The target is the ferric uptake regulation protein of a Rhodospirillales bacterium, from a family of regulators that control genes in response to iron. Its binding site is mostly helical, with exposed tyrosine, leucine and proline side chains set among charged residues, and with strands and loops alongside.

Target sequence: MPVAKEYSMGFSPRTETLLSRASALCEGRGARLTELRRQVLGLILDREAPTGAYDLLDQLRSTRHGAAPPTVYRALEFLQEQGLVHKLERLSAFVGCLADEDHDHAAQFFICRTCGRVTELEDAELAHALEDAAKRLGFRLGKATIEAEGQCAACAGTQGGVA

Starting minibinder, 65 residues: SAELRRAFARMRGLGWESFYTAFKRLRRRRRRRGSSREIRRALEAFFEEYMRRYYREHPDDDDDD

Backbone model:
Amino acid sequence: MPVAKEYSMGFSPRTETLLSRASALCEGRGARLTELRRQVLGLILDREAPTGAYDLLDQLRSTRHGAAPPTVYRALEFLQEQGLVHKLERLSAFVGCLADEDHDHAAQFFICRTCGRVTELEDAELAHALEDAAKRLGFRLGKATIEAEGQCAACAGTQGGVA
Amino acid sequence: SAELRRAFARMRGLGWESFYTAFKRLRRRRRRRGSSREIRRALEAFFEEYMRRYYREHPDDDDDD
């Protein structure tokens, strides 16, 4: 029965568990999840929707005095570098990406242009197709993400075409 | 939209506190009008554009020490 509360009051138990895992992952890589980085990641993880940089800063200013714009931007860069968040370019917004280290394939996000709902898909066939295309080019594939924009089933049902 | 682009142009030269205040007002006004997803994306992209430029101009602000 979690209700979105003021961010200064802490995060949901699930988010707190994820933050502890993120801190351990960073430590294992020789990086540090500082308190600001932890708070930014927590704000992203505690929401069930993608979060923009403005929304993150606005929330931080309501709970922390003196949060300067570059501290949020720098925290987001760090979190992306660590693979803890993913930026959805079509929305200019961030989602959590905690670290299913057994994922061998590209993350796939389907974005509804009508309601903005984002669905993450883990389809091995799509990931393999991307790898196969890269092999044909002699391109060494590193970190990869697939983003697709369209219309979700709920919006398609509401805005059905004239037939 | 031309209206939105004109607002952005006027805001690019503002210092951070003035920019933040103006951006907050713009975002609230567009939300009251029932802004489309494209407009919401444009607002977020513009905010990030300002933030990225701010970061380039203030490189020593990148750590909490």

All structures and outcomes here are model predictions, and experiments might show something different.

The binder meets the target with its second and third helices, which are followed by an acidic tail. Each mutant is made from the best design so far, called the reference, and its mutations carry forward only if it becomes the new reference.

## Mutant 1: positions 48 and 62

This mutant has aspartate in place of Glu48, which forms a salt bridge with target Lys87, and leucine in place of Asp62, which grazes target Arg74. In terms of predicted binding, the pair leaves the binder on par with the starting design, which remains the reference.

Asp48 keeps the salt bridge and adds a hydrogen bond to target Tyr73, while Leu62 rests on target Pro70 and Arg74. Binder Arg41 no longer packs against target Arg90, which may offset these gains.

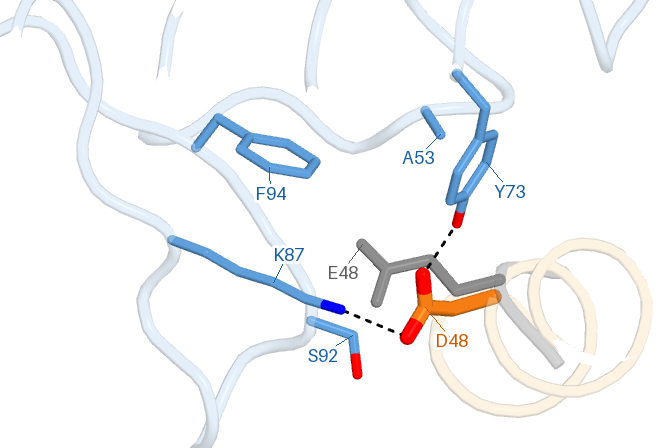
Aspartate (orange) in place of binder Glu48 (gray), with target residues including Tyr73 and Lys87 in blue. Each close-up shows one of several predicted models, with close polar atoms joined by dashes; the text goes by what most predictions agree on, which may be fewer bonds.

## Mutant 2: positions 47 and 55

Tyrosine goes in place of Phe47, which lies against target Ala53, Tyr54 and Leu57, and arginine in place of Tyr55, which lies against target Tyr73 and Arg74. For this binder, the combination is predicted to hinder binding.

The mutant cannot be placed reliably on the target, so its contacts are unknown. A hydroxyl in a nonpolar patch could be costly, as could a positive charge beside target Arg74.

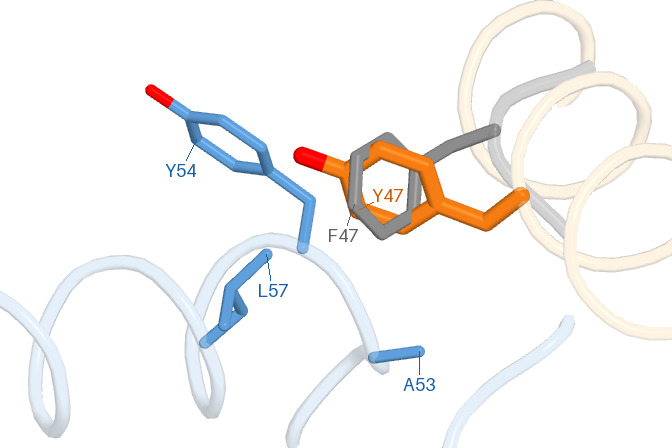
Tyrosine in place of binder Phe47, laid onto the earlier design's pose, with target Ala53, Tyr54 and Leu57.

## Mutant 3: position 55

The only mutation is alanine in place of Tyr55, removing the ring that contacts target Tyr73 and Arg74. Predicted binding improves, and this mutant becomes the reference.

Ala55 nestles against target Pro70 and Tyr73, and its backbone forms a hydrogen bond with target Arg74. Binder Asp64 now reaches target Thr34, although binder Lys24 loses its salt bridge to target Asp58. The small side chain probably lets the end of the third helix sit closer to the target.

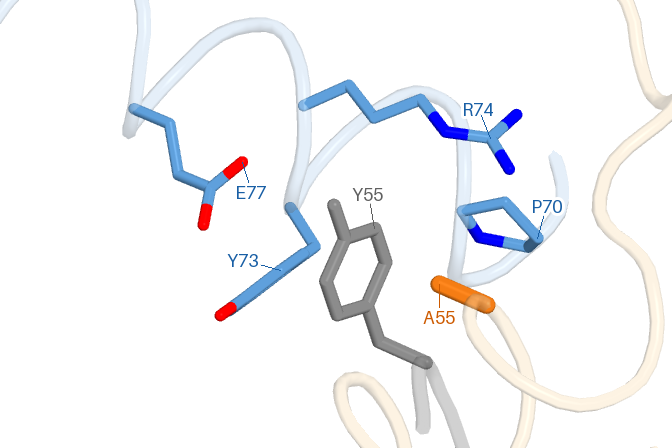
Alanine in place of binder Tyr55, with target Pro70, Tyr73, Arg74 and Glu77.

## Mutant 4: positions 16 and 65

Alanine stands in place of Trp16, which covers target Leu57 and Pro69, and serine in place of Asp65, which has no lasting contact. In modelled binding, the mutant is level with the reference and is not kept.

Ala16 still touches target Pro69, and Ser65 brushes target Arg37. Binder Tyr20 picks up the contact with target Leu57, perhaps compensating for the missing ring.

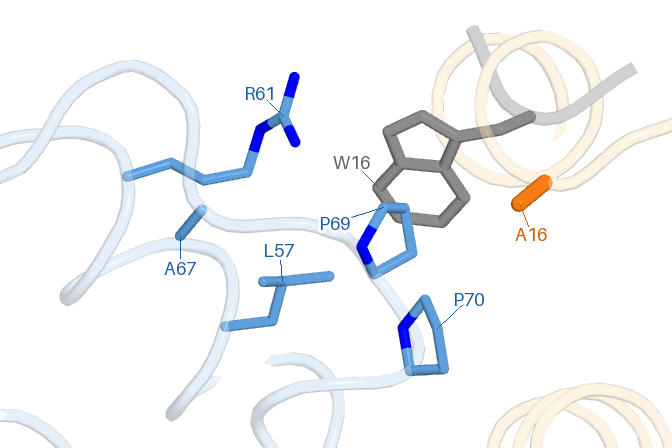
Alanine in place of binder Trp16, with target Leu57, Arg61 and Pro69.

## Mutant 5: positions 37 and 44

Tyrosine goes in place of Arg37, which contacts target Arg113 and hydrogen-bonds to its backbone. Threonine goes in place of Glu44, which touches target Gly52 and bonds to the backbone of target Ala53 and Tyr54, near the like-charged Asp55. Together they are predicted to be binding-neutral, so the reference stands.

Tyr37 meets target Leu91 and Arg113 and hydrogen-bonds to target Glu149, while Thr44 touches target Ser92. One set of contacts seems to be traded for another of similar worth.

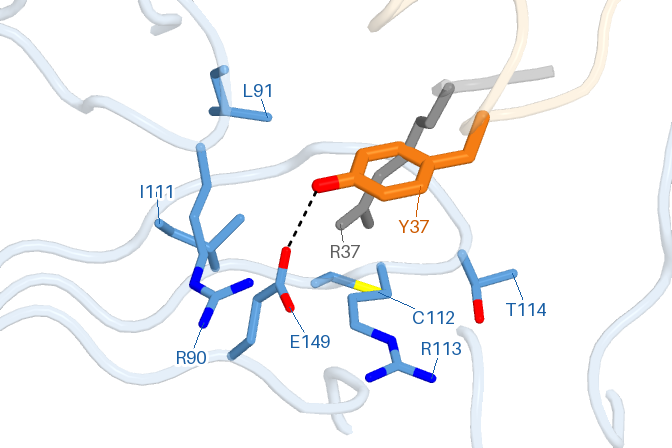
Tyrosine in place of binder Arg37, with target Leu91, Arg113 and Glu149.

## Mutant 6: position 20

This mutant has phenylalanine in place of Tyr20, which leans on target Tyr54 and Arg61 and hydrogen-bonds to target Asp58. Computed binding holds steady, and the reference is unchanged.

Phe20 contacts all three residues without the hydrogen bond, and binder Lys24 regains its salt bridge with target Asp58. The hydroxyl appears dispensable.

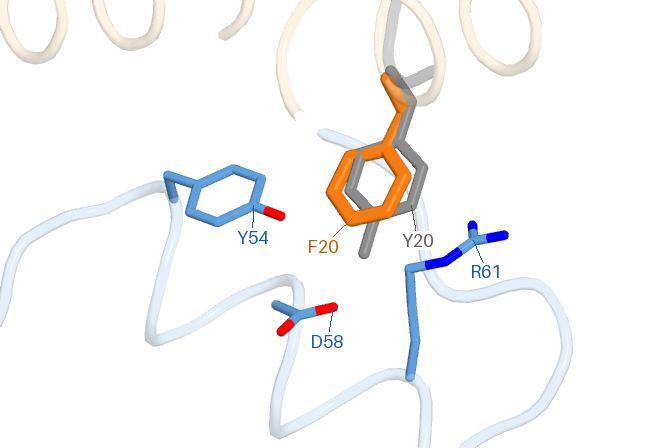
Phenylalanine in place of binder Tyr20, with target Tyr54, Asp58 and Arg61.

## Mutant 7: positions 24 and 47

Phenylalanine goes in place of Lys24, which lies along target Tyr54, and tryptophan in place of Phe47, which meets target Ala53, Tyr54 and Leu57. In predicted binding, these mutations make the binder far inferior to the reference.

No trustworthy bound arrangement emerges. Both positions adjoin target Tyr54, so two bulkier side chains may crowd it, but their effects cannot be separated.

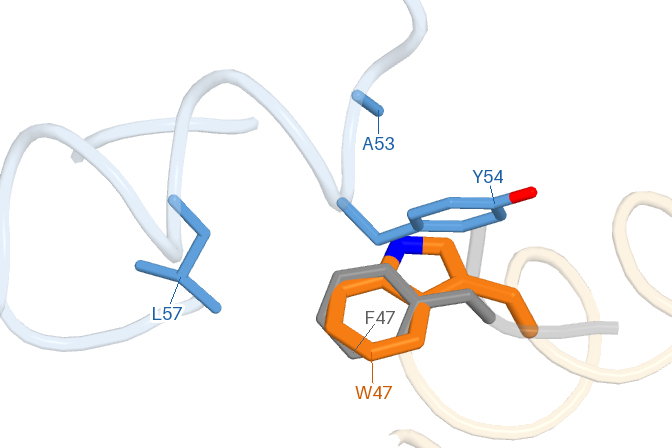
Tryptophan in place of binder Phe47, with target Ala53, Tyr54 and Leu57.

## Mutant 8: positions 37 and 41

Proline stands in place of Arg37, which contacts target Arg113, and tryptophan in place of Arg41, which contacts target Arg90 and Leu91. Both binder arginines also hydrogen-bond to the target's backbone. The pair is expected to help binding, and both mutations enter the reference.

Pro37 fits against the target's Thr114, Cys115 and Gly116, while Trp41 spreads over its Arg90, Leu91 and Ile111. Binder Arg40 gains a hydrogen bond to the backbone of target Cys115. Broader nonpolar contact and less positive charge near the target's arginines are plausible reasons, though neither mutation is tested alone.

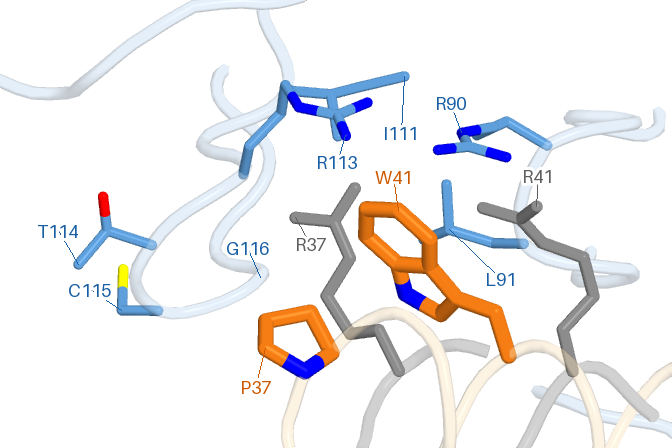
Proline and tryptophan in place of binder Arg37 and Arg41, with target Arg90, Leu91, Ile111 and Arg113 through Gly116.

## Mutant 9: positions 38 and 45

Proline goes in place of Glu38, which skims target Arg90 and Arg113, and lysine in place of Ala45, which skims target Ser92. Predicted binding stays about the same, and neither is kept.

Pro38 only just reaches target Arg113, as Lys45 does target Glu89 and Ser92. These positions are probably too peripheral to matter much.

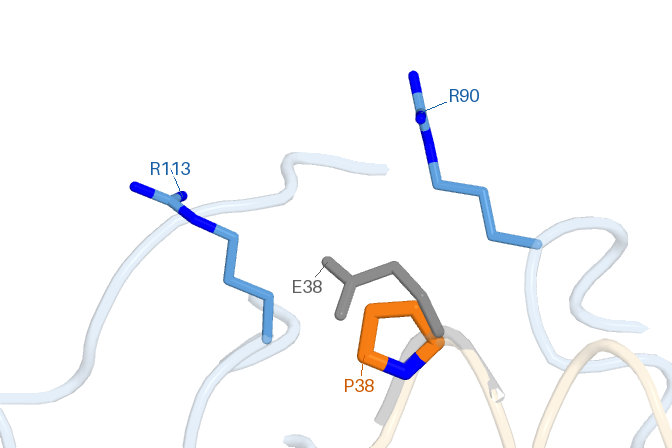
Proline in place of binder Glu38, with target Arg90 and Arg113.

## Mutant 10: positions 20 and 47

This mutant has glutamate in place of Tyr20, which engages target Tyr54, Asp58 and Arg61, and tryptophan in place of Phe47, which sits on target Ala53, Tyr54 and Leu57. Its modelled binding is far inferior to that of the reference.

Glu20 forms a salt bridge with target Arg61 but gives up the ring's packing, and binder Lys24 ends up near that same positive charge. Trp47 touches the same residues as before, so its contacts reveal no defect. The lost ring at 20, the extra bulk at 47, or both may be responsible.

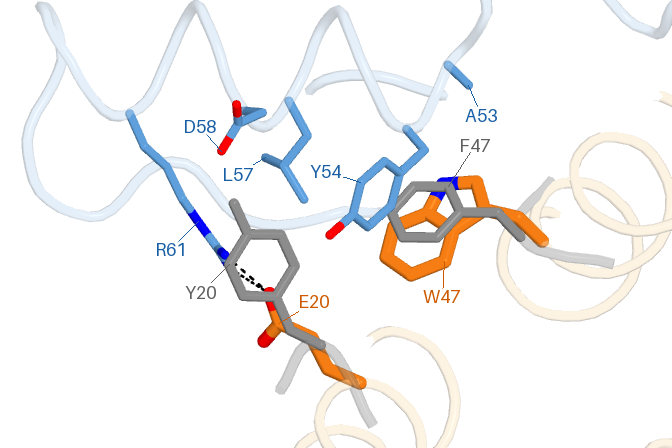
Tryptophan and glutamate in place of binder Phe47 and Tyr20, with target Ala53, Tyr54, Leu57, Asp58 and Arg61.

## Mutant 11: position 48

Aspartate in place of Glu48, the partner of target Lys87, now comes by itself. For this binder, it is computed to be binding-neutral and is not adopted.

Asp48 preserves the salt bridge, suggesting that an acid shorter by one methylene group reaches the lysine just as well.

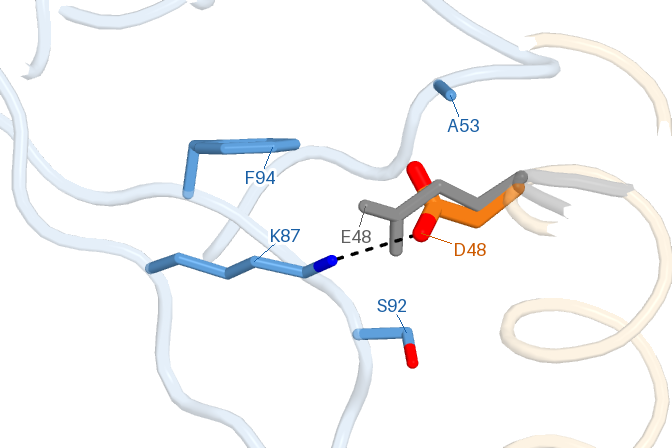
Aspartate in place of binder Glu48, with target Ala53, Lys87, Ser92 and Phe94.

## Mutant 12: positions 16 and 20

Glutamate goes in place of Trp16, which rests on target Leu57 and Pro69, and lysine in place of Tyr20, which engages target Tyr54, Asp58 and Arg61. Predicted binding deteriorates sharply versus the reference.

Neither new residue holds a stable contact, and the binder shifts on the target. Binder Arg30 gains a salt bridge with target Asp58, but binder Arg27 loses its own with target Asp55. Charged side chains apparently cannot replace the packing of two rings. In mutant 4, by contrast, the ring at 20 remains to cover for Trp16.

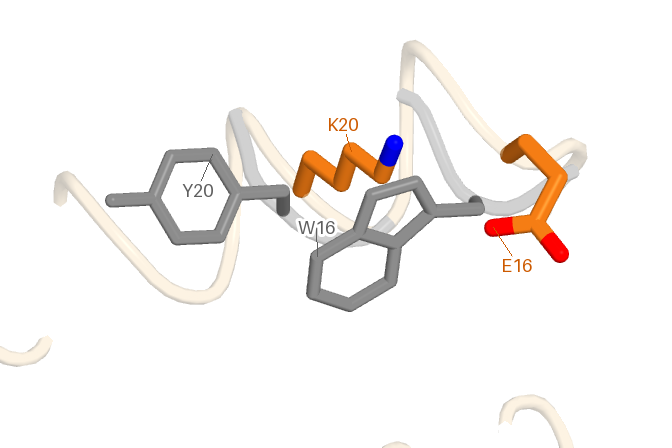
Glutamate and lysine in place of binder Trp16 and Tyr20, with the old binder laid onto the new pose and no target residue near enough to draw.

## Mutant 13: positions 20 and 62

Phenylalanine stands in place of Tyr20, the neighbor of target Tyr54, Asp58 and Arg61, and asparagine in place of Asp62, which grazes target Thr71. In predicted binding, the pair makes the binder superior to the reference, and both carry forward.

Phe20 adds target Leu57 to its contacts, Asn62 settles against target Arg74, and binder Lys24 pairs with target Asp58. Since Phe20 alone is neutral in mutant 6, the gain may come from Asn62, from the combination, or from Phe20 acting differently in the changed reference.

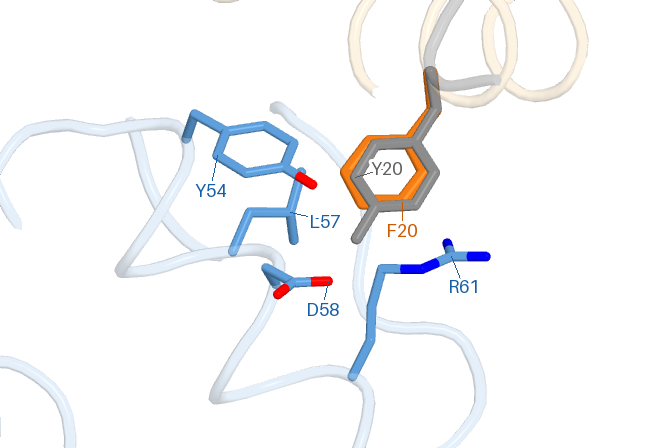
Phenylalanine in place of binder Tyr20, with target Tyr54, Leu57, Asp58 and Arg61.

## Mutant 14: positions 52 and 60

Glutamine goes in place of Arg52, which touches target Tyr73 near the like-charged target Lys87, and leucine in place of Asp60, which has no regular partner. The pair is expected to be binding-neutral, leaving the reference as it is.

Gln52 retains target Tyr73 without the repulsion, Leu60 covers target Pro70 and Arg74, and binder Asp63 pairs with that arginine. Hydrogen bonds from binder Ala55 and Asp64 disappear, possibly cancelling the benefit.

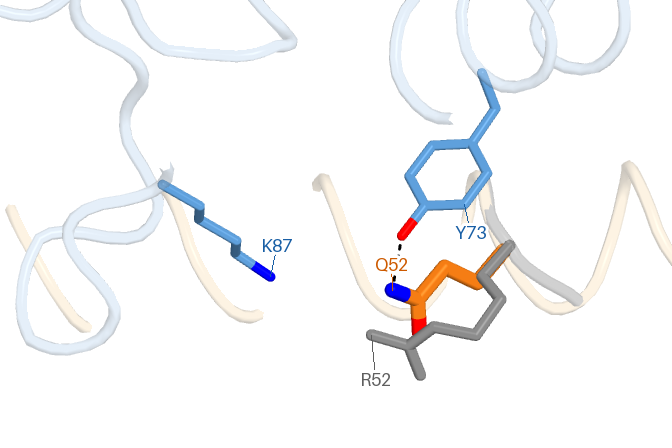
Glutamine in place of binder Arg52, with target Tyr73 and Lys87.

## Mutant 15: positions 37 and 47

This mutant has isoleucine in place of Pro37, which lies on target Thr114 through Gly116, and methionine in place of Phe47, which lies on target Ala53, Tyr54 and Leu57. Computed binding weakens versus the reference.

Ile37 exchanges target Thr114 for Arg113, Met47 misses target Leu57, and binder Met51 parts from target Tyr73. A flexible chain may fill the space at 47 less well than a flat ring, though losing the proline could also matter.

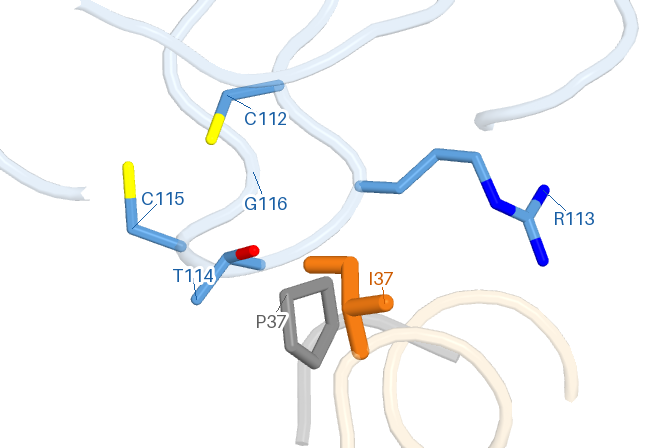
Isoleucine in place of binder Pro37, with target Cys112 through Gly116.

## Mutant 16: positions 48 and 60

Aspartate goes in place of Glu48, which pairs with target Lys87, and leucine in place of Asp60, which makes no persistent contact. In modelled binding, this mutant is superior to the reference and replaces it.

Asp48 keeps its salt bridge and also touches and hydrogen-bonds to target Tyr73. Leu60 lies over target Pro70 and Arg74, and the backbone of binder Asn62 bonds to that arginine. These gains seem to outweigh the salt bridges lost by binder Glu17 and Lys24. Both mutations appear earlier in neutral mutants, so the benefit may depend on their pairing or their setting.

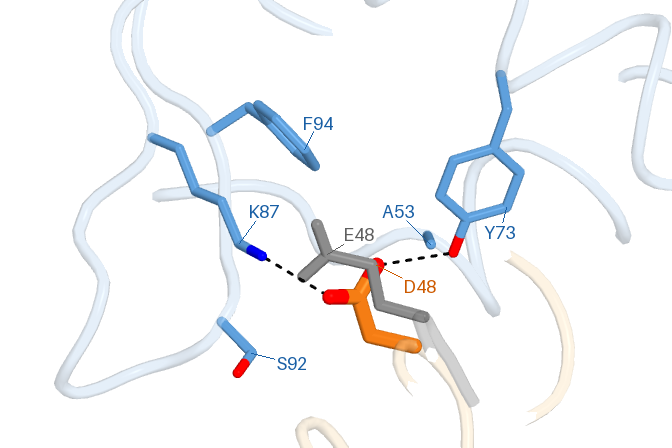
Aspartate in place of binder Glu48, with target Tyr73, Lys87 and Phe94.

## Mutant 17: positions 47 and 63

Leucine stands in place of Phe47, now touching target Ala53 and Tyr54, and glutamine in place of Asp63, which forms a salt bridge with target Arg74. The pair is predicted to hinder binding severely.

Leu47 reaches only target Tyr54, Gln63 finds no steady partner, and binder Asp48 and Ala55 stop packing against target Tyr73. Reduced packing and a lost charge pair could both contribute.

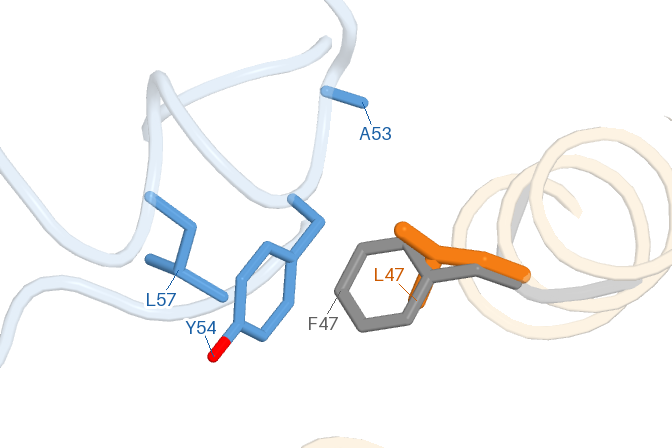
Leucine in place of binder Phe47, with target Ala53, Tyr54 and Leu57.

## Mutant 18: position 55

Tyrosine returns in place of Ala55, which sits against target Pro69, Pro70 and Tyr73. Predicted binding deteriorates versus the reference.

Tyr55 contacts target Pro70, Tyr73 and Arg74 and hydrogen-bonds to target Glu77. However, binder Asp48 loses its packing with target Tyr73, and binder Asn62 its bond to target Arg74. In agreement with mutant 3, the ring probably makes its contacts at the expense of a close fit nearby.

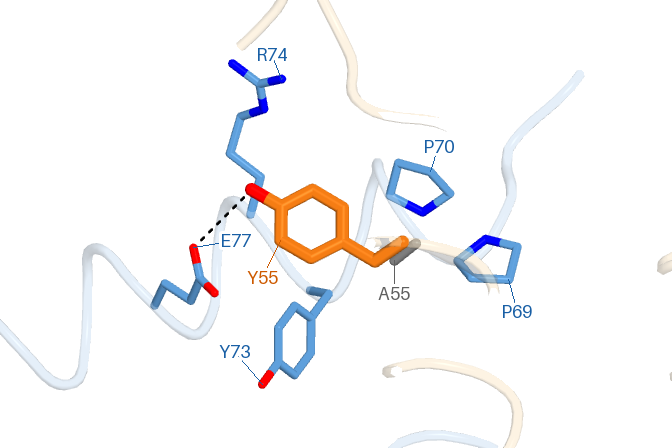
Tyrosine in place of binder Ala55, with target Pro69, Pro70, Tyr73, Arg74 and Glu77.

## Mutant 19: positions 52 and 55

Glutamine goes in place of Arg52, beside target Tyr73 and Lys87, and serine in place of Ala55, against target Pro69, Pro70 and Tyr73. In expected binding, the mutant is on par with the reference and is not kept.

Gln52 stays on target Tyr73, while Ser55 touches target Pro70 and hydrogen-bonds to the backbone of target Pro69. Serine is presumably small enough to fit, and removing the charge at 52 again shows no evident benefit.

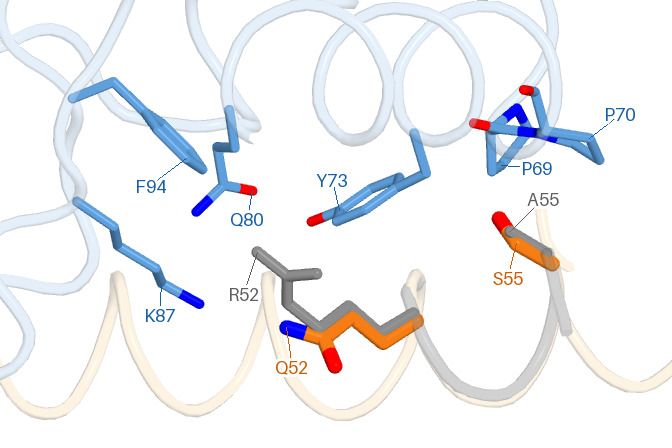
Serine and glutamine in place of binder Ala55 and Arg52, with target Pro69, Pro70, Tyr73 and Lys87.

## The resulting design and what the target favors

Mutant 16 is the best design overall and is predicted to bind far better than the start. It differs from the start by Phe20, Pro37, Trp41, Asp48, Ala55, Leu60 and Asn62.

Final sequence: SAELRRAFARMRGLGWESFFTAFKRLRRRRRRRGSSPEIRWALEAFFDEYMRRYAREHPLDNDDD

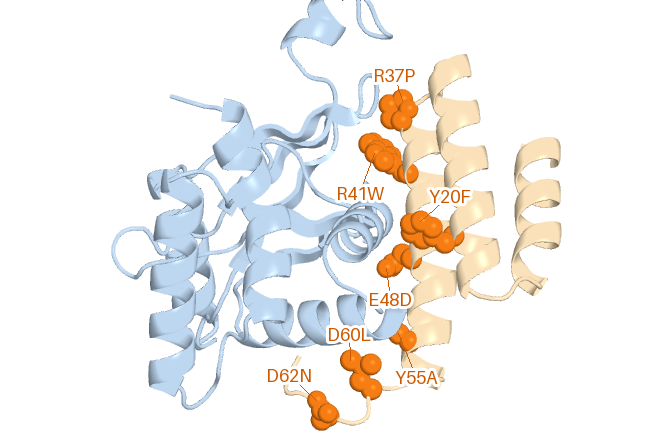
The whole final complex, with the target in pale blue, the binder in pale orange and the side chains that differ from the start as orange spheres.

The predictions favor aromatic packing along the target helix bearing Tyr54, Leu57 and Arg61. Binder Trp16, Phe20, Phe23 and Phe47 supply it, with binder Arg27 pairing with target Asp55. Position 20 accepts phenylalanine or tyrosine, and position 16 tolerates alanine with a ring present at 20. Phenylalanine looks safest at 47: every mutant that replaces it is predicted to bind less well, although each also carries a second mutation.

Around target Pro69, Pro70, Tyr73 and Arg74, where binder Met51 and Tyr54 also pack, the best isolated preference is for a small residue at binder position 55. The favored design adds aspartate at 48, bridging target Lys87 and Tyr73, and a tail whose Leu60, Asn62 and Asp63 gather around target Arg74. At the other end of the third helix, the predictions favor proline at 37 together with tryptophan at 41 over two arginines.

They argue against tyrosine at binder position 55, against resizing the ring at 47, and against exchanging the rings at 16 and 20 for charged side chains. On this target, an added hydrogen bond or salt bridge does not appear to make up for a poorer fit.